The target is a bacteriophage protein: MERDELADDRMAFMAGEVGCVVFELIYNGIEINKDNIVGFLEGKRKAVGNVIHKGVLRDAAEMVRKGK

The starting binder is a nanobody (VHH), numbered sequentially along its chain: QVQLQESGGGLVQAGGSLRLSCAASGRSLSDYNVAWFRQTPGKEREFVAAITSDGDITLYADSVKGRLTISRGNAKNTVSLQMNVLKPDDTAVYYCAASEEFGLLTMPYWGQGTQVTVSS

The two are predicted to dock like this:
Amino acid sequence: MERDELADDRMAFMAGEVGCVVFELIYNGIEINKDNIVGFLEGKRKAVGNVIHKGVLRDAAEMVRKGK
Amino acid sequence: QVQLQESGGGLVQAGGSLRLSCAASGRSLSDYNVAWFRQTPGKEREFVAAITSDGDITLYADSVKGRLTISRGNAKNTVSLQMNVLKPDDTAVYYCAASEEFGLLTMPYWGQGTQVTVSS
Repeated sequence: MERDELADDRMAFMAGEVGCVVFELIYNGIEINKDNIVGFLEGKRKAVGNVIHKGVLRDAAEMVRKGK
Repeated sequence: QVQLQESGGGLVQAGGSLRLSCAASGRSLSDYNVAWFRQTPGKEREFVAAITSDGDITLYADSVKGRLTISRGNAKNTVSLQMNVLKPDDTAVYYCAASEEFGLLTMPYWGQGTQVTVSS
């Protein structure tokens, strides 16, 4: 039960990070595609210091990369 | 505190090339994500290209993709913007900006800019 709630919270955090990246791409005239979303997420992951945040960004990038 | 200085701007004919350089002092650029922006009179500043601190990831605005290339020169503490197949619409003041965080909407450190003018 608590693992399911943590998984839901993590998915929401990941989705929020992807949404923020999409806003960054739109405002800066960068094409919205998997490579650019993944690239931005990975760039952010390398720059943040918090280990949990890094993991969320890594997992978000992986989910986007694997999407069809 | 990092200080940035752009160079390499000038007048060039359409279809030509220029190489812009962003040199840093005070700190190593290897600690910073770097982006180029440009601004024409009467318009808002627009994003051009970005490169992560380790150089692994680059991003480009659609308007310049395939024509411009951002790269790092770690030995010279610089970031460069190679500009090919230039068009009159590329005429602008080009600024480099740096940040420890990776976000293009707010960059804390900016150079003074270098003018690029592309004649038809």

Each mutation's effect is inferred from structure prediction, so structures and outcomes alike are computed, not measured.

True or false: relative to the starting design, N33D/G103S would favor binding to the target.

Result: False; it is predicted to disfavor binding. In CDR3, Gly103 only brushes the target's Glu24 and Phe40, whereas Ser103 hydrogen-bonds to Glu24. CDR1 position 33 grazes the target's Ala47 as either Asn or Asp. These contacts do not explain the loss, and the starting design remains the incumbent.

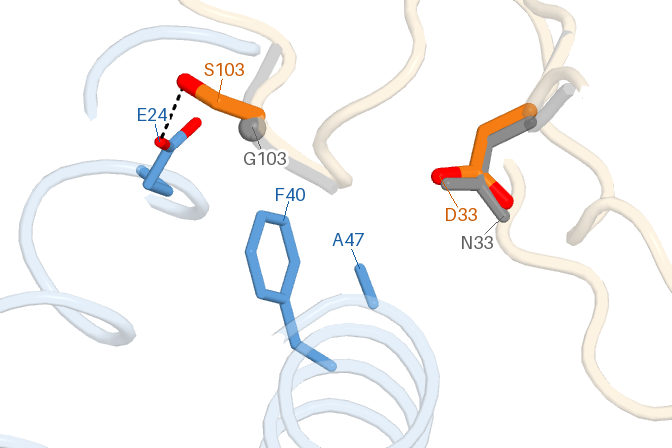
N33D/G103S near target Glu24, Phe40 and Ala47, with old side chains gray, new ones orange and target residues blue. Only one of the repeated predictions is pictured each time, with dashes for its possible hydrogen bonds; the text goes by what most predictions agree on, which may be fewer bonds.

Does G103S/L104F improve complementarity at the interface?

Result: Yes, predicted binding improves, and this mutant becomes the incumbent. Ser103 again bonds to the target's Glu24. In CDR3, Leu104 lay against the target's Asn28 and Phe40; Phe104 keeps Phe40 and the backbone hydrogen bond to Glu24, although neighboring Leu105 loses its own. Pairing two aromatic rings may help, but neither mutation is isolated.

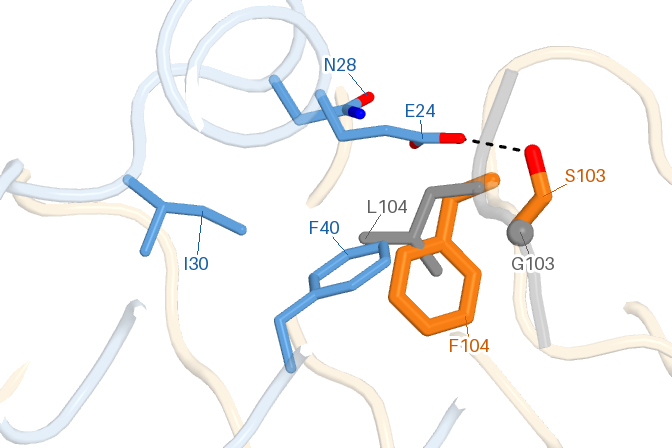
G103S/L104F with target Glu24, Asn28 and Phe40.

Can D56Y/F102Y be regarded as beneficial for engaging the target?

Result: No, it is predicted to be highly detrimental, and no reliable complex emerges. Asp56 in CDR2 formed a salt bridge with the target's Lys46, which tyrosine cannot replace. Phe102 in CDR3 rested on the target's helix at Phe40, Gly43 and Lys44, where an added hydroxyl may be unwelcome.

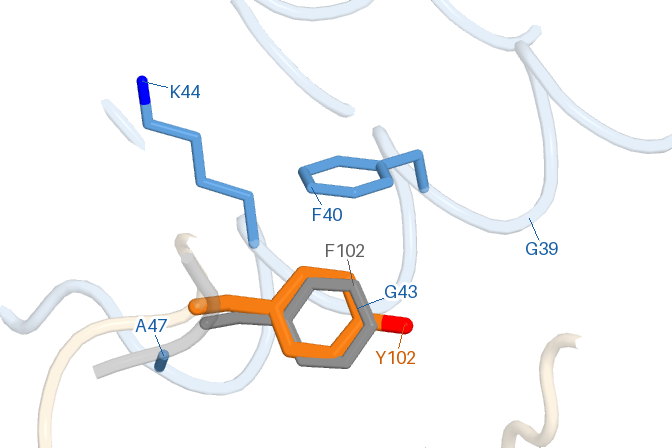
F102Y with target Phe40, Gly43 and Lys44.

Could D56A/I57V cost the binder some of its grip?

Result: Yes, the predicted grip loosens. Ala56 gives up the salt bridge and hardly reaches the target's Lys46. Next door in CDR2, Ile57 covered the target's Gly39 and Glu42, but the shorter valine covers only Gly39. Either loss could contribute.

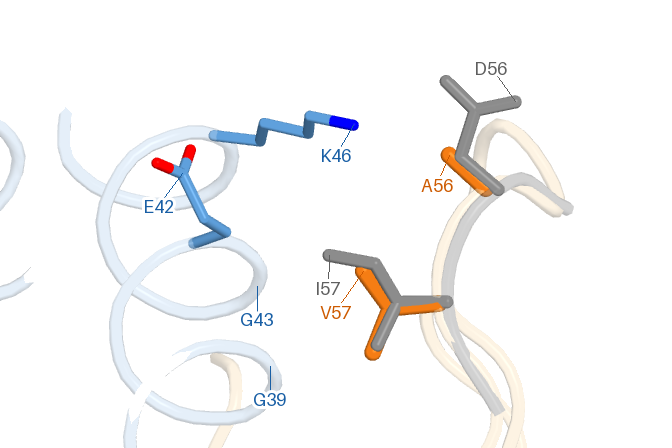
D56A/I57V with target Gly39, Glu42 and Lys46.

Does D56G/L59K/F104H impair binding?

Result: Yes, predicted binding is severely impaired, and the binder cannot be placed with confidence. Gly56 has no charge to offer the target's Lys46. CDR2 Leu59, which touched the target's Asn36 and Phe40, becomes charged, and Phe104 becomes more polar, so Phe40 plausibly loses two hydrophobic partners.

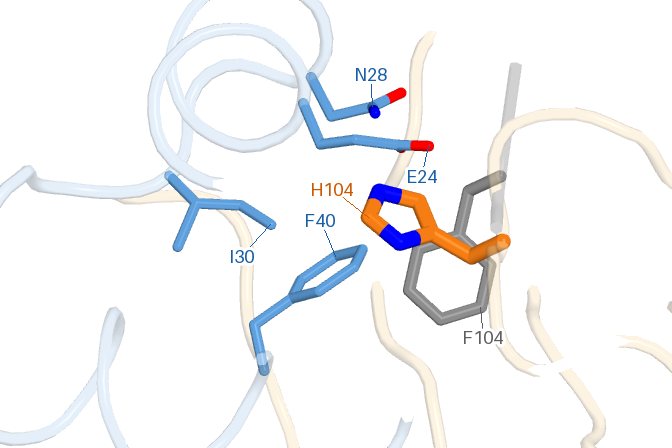
F104H, laid onto the earlier design's pose, with target Glu24, Asn28 and Phe40.

True or false: relative to the incumbent, D54P/I57L/L105E would favor binding.

Result: False; it is predicted to disfavor binding strongly, leaving the docking uncertain. Proline removes a second salt bridge to the target's Lys46, made by Asp54, and may distort CDR2. Leu57 reshapes the side chain over the target's Gly39, while Glu105 puts a charge where leucine met the target's Glu24 and Tyr27. Their shares cannot be separated.

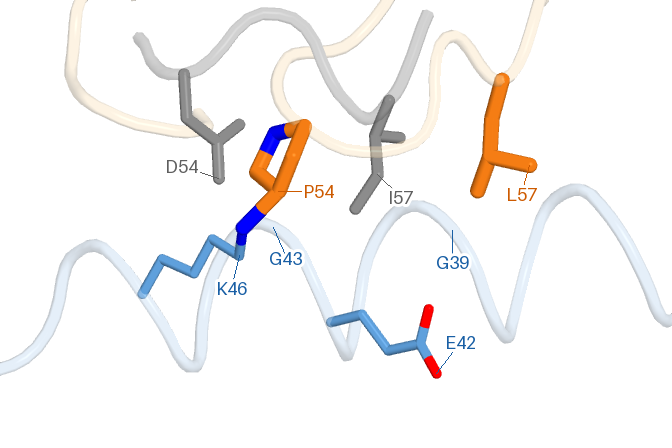
D54P/I57L with target Gly39, Glu42 and Lys46.

Does I57R/F102T/L105M improve complementarity with the target?

Result: No, predicted binding worsens sharply, with no dependable arrangement. Three hydrophobic contacts change together. Threonine is probably too small to replace Phe102 over the target's Gly43, while arginine and methionine bring long, flexible chains to the spots that Ile57 and Leu105 filled.

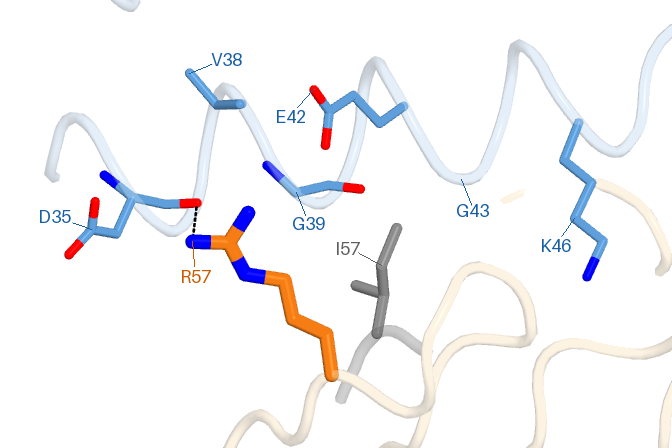
I57R with target Gly39, Glu42 and Lys46.

Can S28T/S103G be regarded as beneficial for engagement?

Result: No, it is predicted to be inconsequential, so the incumbent stays. Binder position 28, in CDR1, makes no lasting contact either way. Gly103 surrenders the hydrogen bond to the target's Glu24 at no evident cost, suggesting that Phe104 supplied the earlier gain.

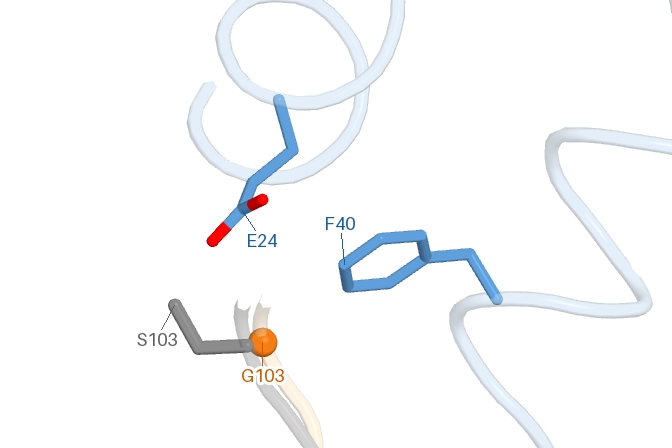
S103G with target Glu24 and Phe40.

Could D54F/F102R/F104Y weaken the binder's grip?

Result: Yes, the predicted grip loosens greatly, and no credible complex forms. Phe54 cannot make a salt bridge with the target's Lys46, Arg102 would bring positive charge toward the target's Lys44, and Tyr104 adds a hydroxyl to the ring beside the target's Phe40. Any of these might be responsible.

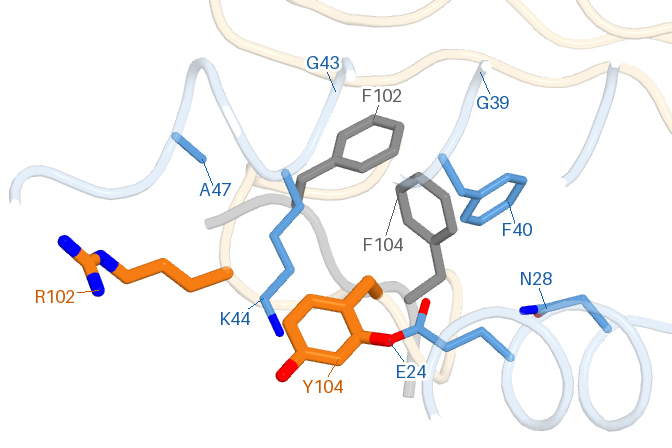
F102R/F104Y with target Glu24, Phe40, Gly43 and Lys44.

Does S53A/L105D impair binding to the target?

Result: No, it improves predicted binding and becomes the incumbent. CDR2 position 53 has no stable contact before or after. Asp105 abandons leucine's packing on the target's Glu24 and Tyr27 and sits near Glu24's like charge. Phe104 gains contact with the target's Asn28 but loses its backbone bond to Glu24. The contacts leave this gain unexplained.

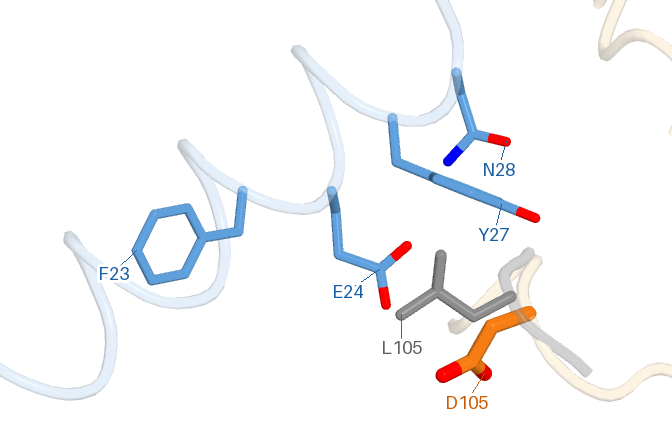
L105D with target Glu24 and Tyr27.

True or false: compared with the incumbent, F102L/F104Y would favor binding.

Result: False; predicted binding falls steeply, and the binder finds no convincing position. Both original rings touched the target's Phe40. Leucine lacks Phe102's flat face, and Tyr104 would need room and a partner for its hydroxyl near the target's Asn28.

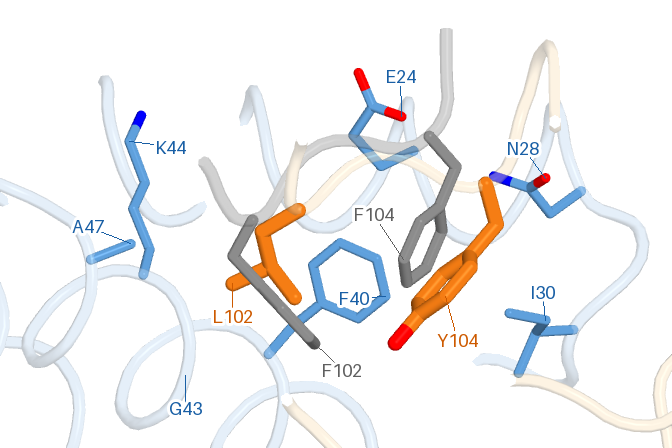
F102L/F104Y with target Asn28, Phe40, Gly43 and Lys44.

Does T52I/D56L/E101R make the interface more complementary?

Result: No, predicted binding is much worse, and the complex is unresolved. Thr52 in CDR2 and Glu101 in CDR3 only skimmed the target's Gly43 and Ala47, respectively. Losing the Asp56 salt bridge while reversing the charge at 101 may poorly suit a helix bearing Lys44 and Lys46.

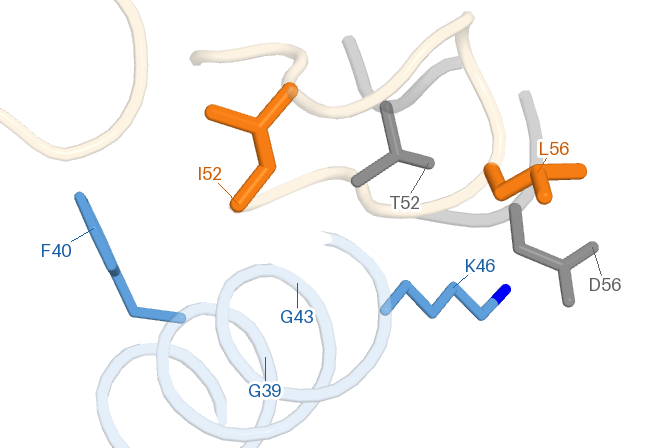
T52I/D56L with target Gly43 and Lys46.

Can N33W/F102Y be considered beneficial for engagement?

Result: No, it is predicted to be very detrimental. Trp33 loses asparagine's faint contact with the target's Ala47. Tyr102 still lies on the target's Phe40, Gly43 and Lys44, and framework Asp62 gains contact with the target's Glu31. The contacts do not account for so large a drop.

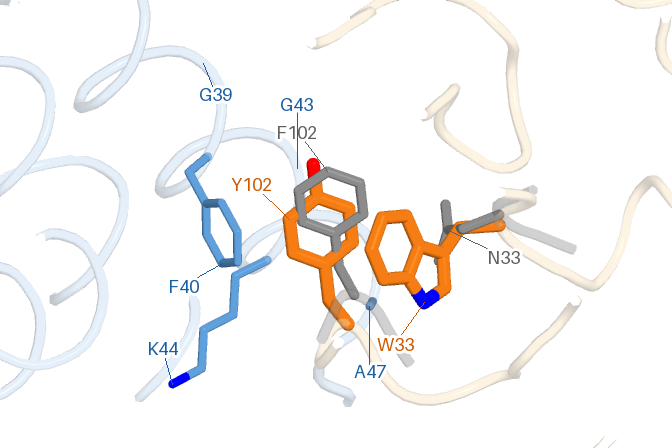
N33W/F102Y with target Phe40, Gly43, Lys44 and Ala47.

Could D54Y/E101N/F102M cost the binder some grip?

Result: Yes, the predicted grip slackens drastically, without a trustworthy binding mode. Two negative charges disappear, including Asp54's partnership with the target's Lys46. Methionine keeps position 102 hydrophobic but may cover the target's Gly43 less well than a ring.

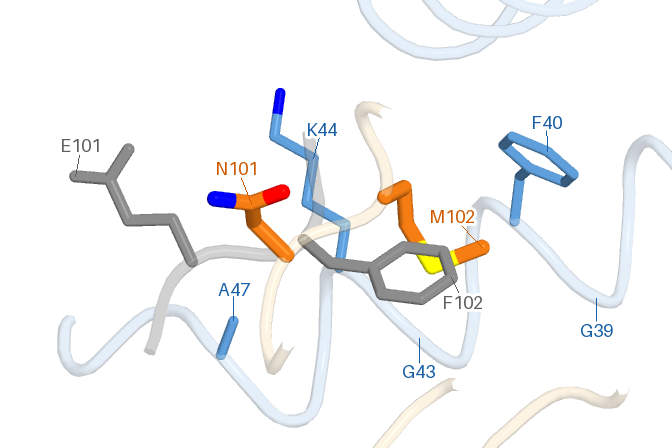
E101N/F102M with target Phe40, Gly43, Lys44 and Ala47.

Does D54S/S103D impair binding?

Result: Yes, predicted binding is badly impaired, and the binder's placement becomes uncertain. Ser54 forfeits the salt bridge to the target's Lys46. Asp103 replaces a hydrogen-bond donor to the target's Glu24 with a like charge, so lost attraction and new repulsion may combine.

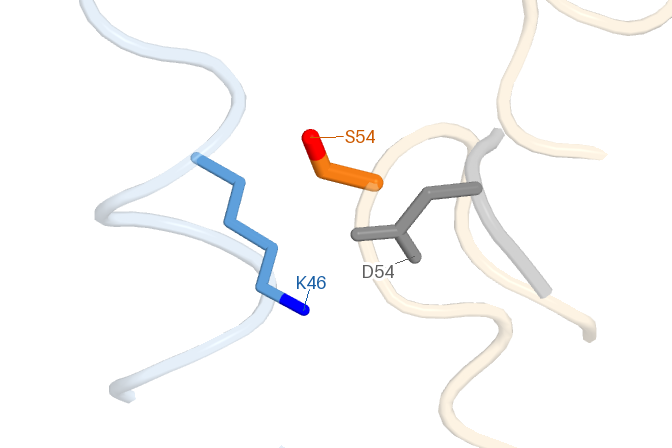
D54S, laid onto the earlier design's pose, with target Lys46.

True or false: relative to the incumbent, T52S/D56E/D105I would favor binding.

Result: True, according to the prediction, and this mutant becomes the incumbent. Ile105 removes the like charge beside the target's Glu24 and restores packing on Glu24 and Tyr27. Glu56 preserves the salt bridge to the target's Lys46, while Ser52 drops a marginal contact with Gly43. Phe104 trades packing on the target's Asn28 for backbone hydrogen bonds to Glu24 and Asn28, and Ile57 leaves the target's Glu42. Better seating of CDR3 is plausible, though no mutation is isolated.

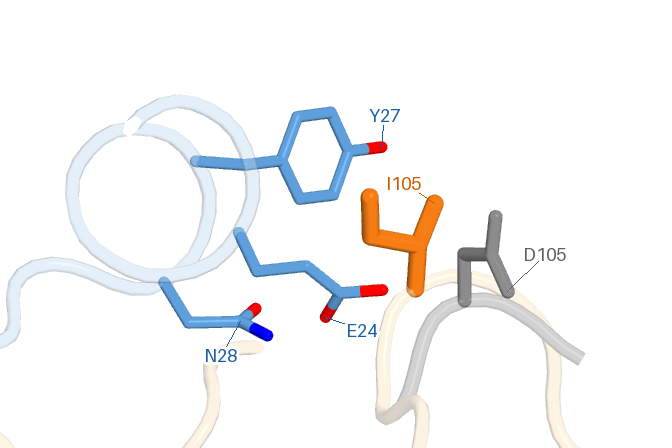
D105I with target Glu24, Tyr27 and Asn28.

Does I57N/F102D improve complementarity?

Result: No, predicted binding deteriorates greatly, and no clear docking survives. Ile57 and Phe102 covered the target's Gly39 and Gly43. Glycines leave a helix surface open to close hydrophobic packing, which small polar side chains probably cannot supply.

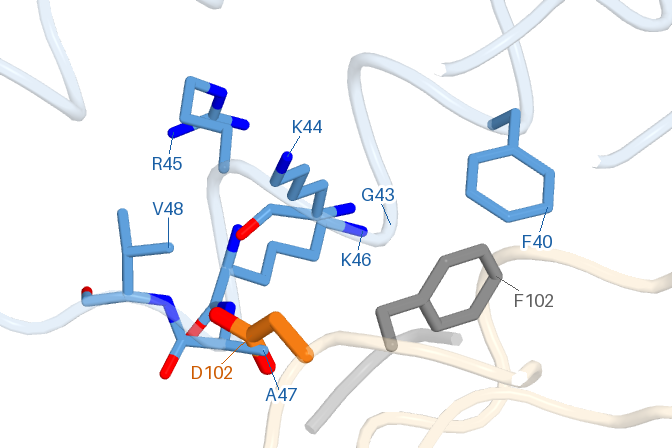
F102D, laid onto the earlier design's pose, with target Phe40, Gly43 and Lys44.

Can S103G/F104Y be regarded as beneficial for engaging the target?

Result: No, it is predicted to be severely detrimental, with no well-defined complex. Gly103 removes the side-chain bond to the target's Glu24, but that was tolerated in an earlier incumbent. Suspicion therefore falls on Tyr104, whose hydroxyl may not fit where phenylalanine meets the target's Phe40.

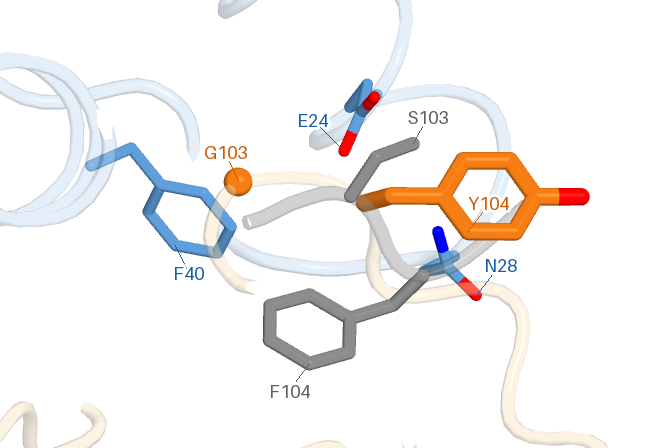
S103G/F104Y with target Glu24, Asn28 and Phe40.

Could E56N/F102Y/F104L loosen the binder's grip?

Result: Yes, the predicted grip loosens greatly. Asn56 loses the salt bridge and scarcely meets the target's Lys46. Leu104 lies against the target's Asn28 and Phe40, keeping the backbone bond to Glu24 but not to Asn28. Tyr102 retains phenylalanine's contacts, and Asp62 again touches the target's Glu31. The lost bonds may contribute, but Tyr102 has also accompanied a large drop each time it appears.

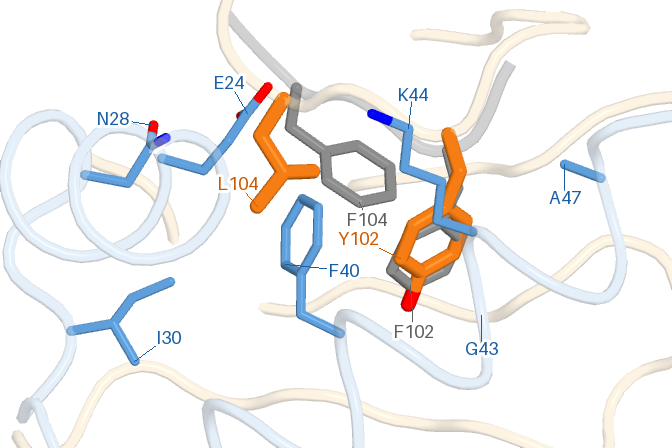
F102Y/F104L with target Glu24, Asn28, Phe40, Gly43 and Lys44.

The best design is the standing incumbent, T52S/S53A/D56E/G103S/L104F/L105I relative to the start, with a confidently modelled interface and far better predicted binding: QVQLQESGGGLVQAGGSLRLSCAASGRSLSDYNVAWFRQTPGKEREFVAAISADGEITLYADSVKGRLTISRGNAKNTVSLQMNVLKPDDTAVYYCAASEEFSFITMPYWGQGTQVTVSS

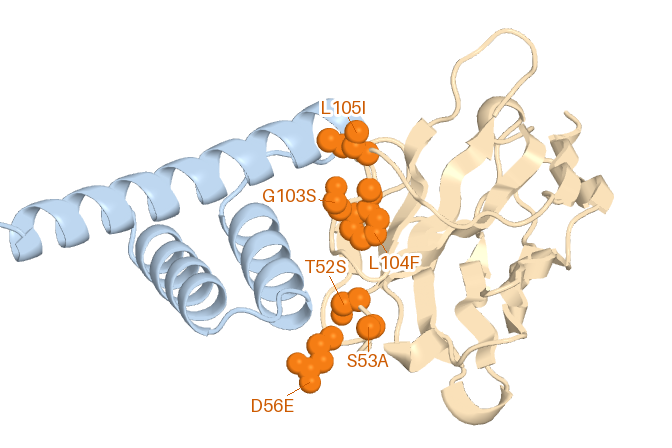
The final complex, target pale blue and binder pale orange, with side chains that differ from the start as orange spheres.

The predictions favor a hydrophobic cover for the target's helix from Gly39 to Lys44, supplied by the binder's Ile57, Leu59, Phe102 and Phe104, the last three all touching Phe40. They also favor acidic side chains facing the target's Lys46: Asp at binder position 54, and Asp or Glu at 56.

At the target's Glu24, Tyr27 and Asn28, the best design offers backbone hydrogen bonds from Phe104 and packing from Ile105, although Asp105 also appears in an improved mutant and the Ser103 hydrogen bond seems dispensable. The unmutated framework completes the interface: Phe47 rests on the target's Asn28 and Ile30, Asp62 makes a backbone bond with Gly29, and Lys65 pairs with Glu31.

The predictions argue against replacing Phe102, putting Tyr or His at 104, removing either acid facing Lys46, or making 57 or 59 polar. Each of these was tried only alongside other mutations, so these cautions rest on patterns among the mutants rather than isolated effects.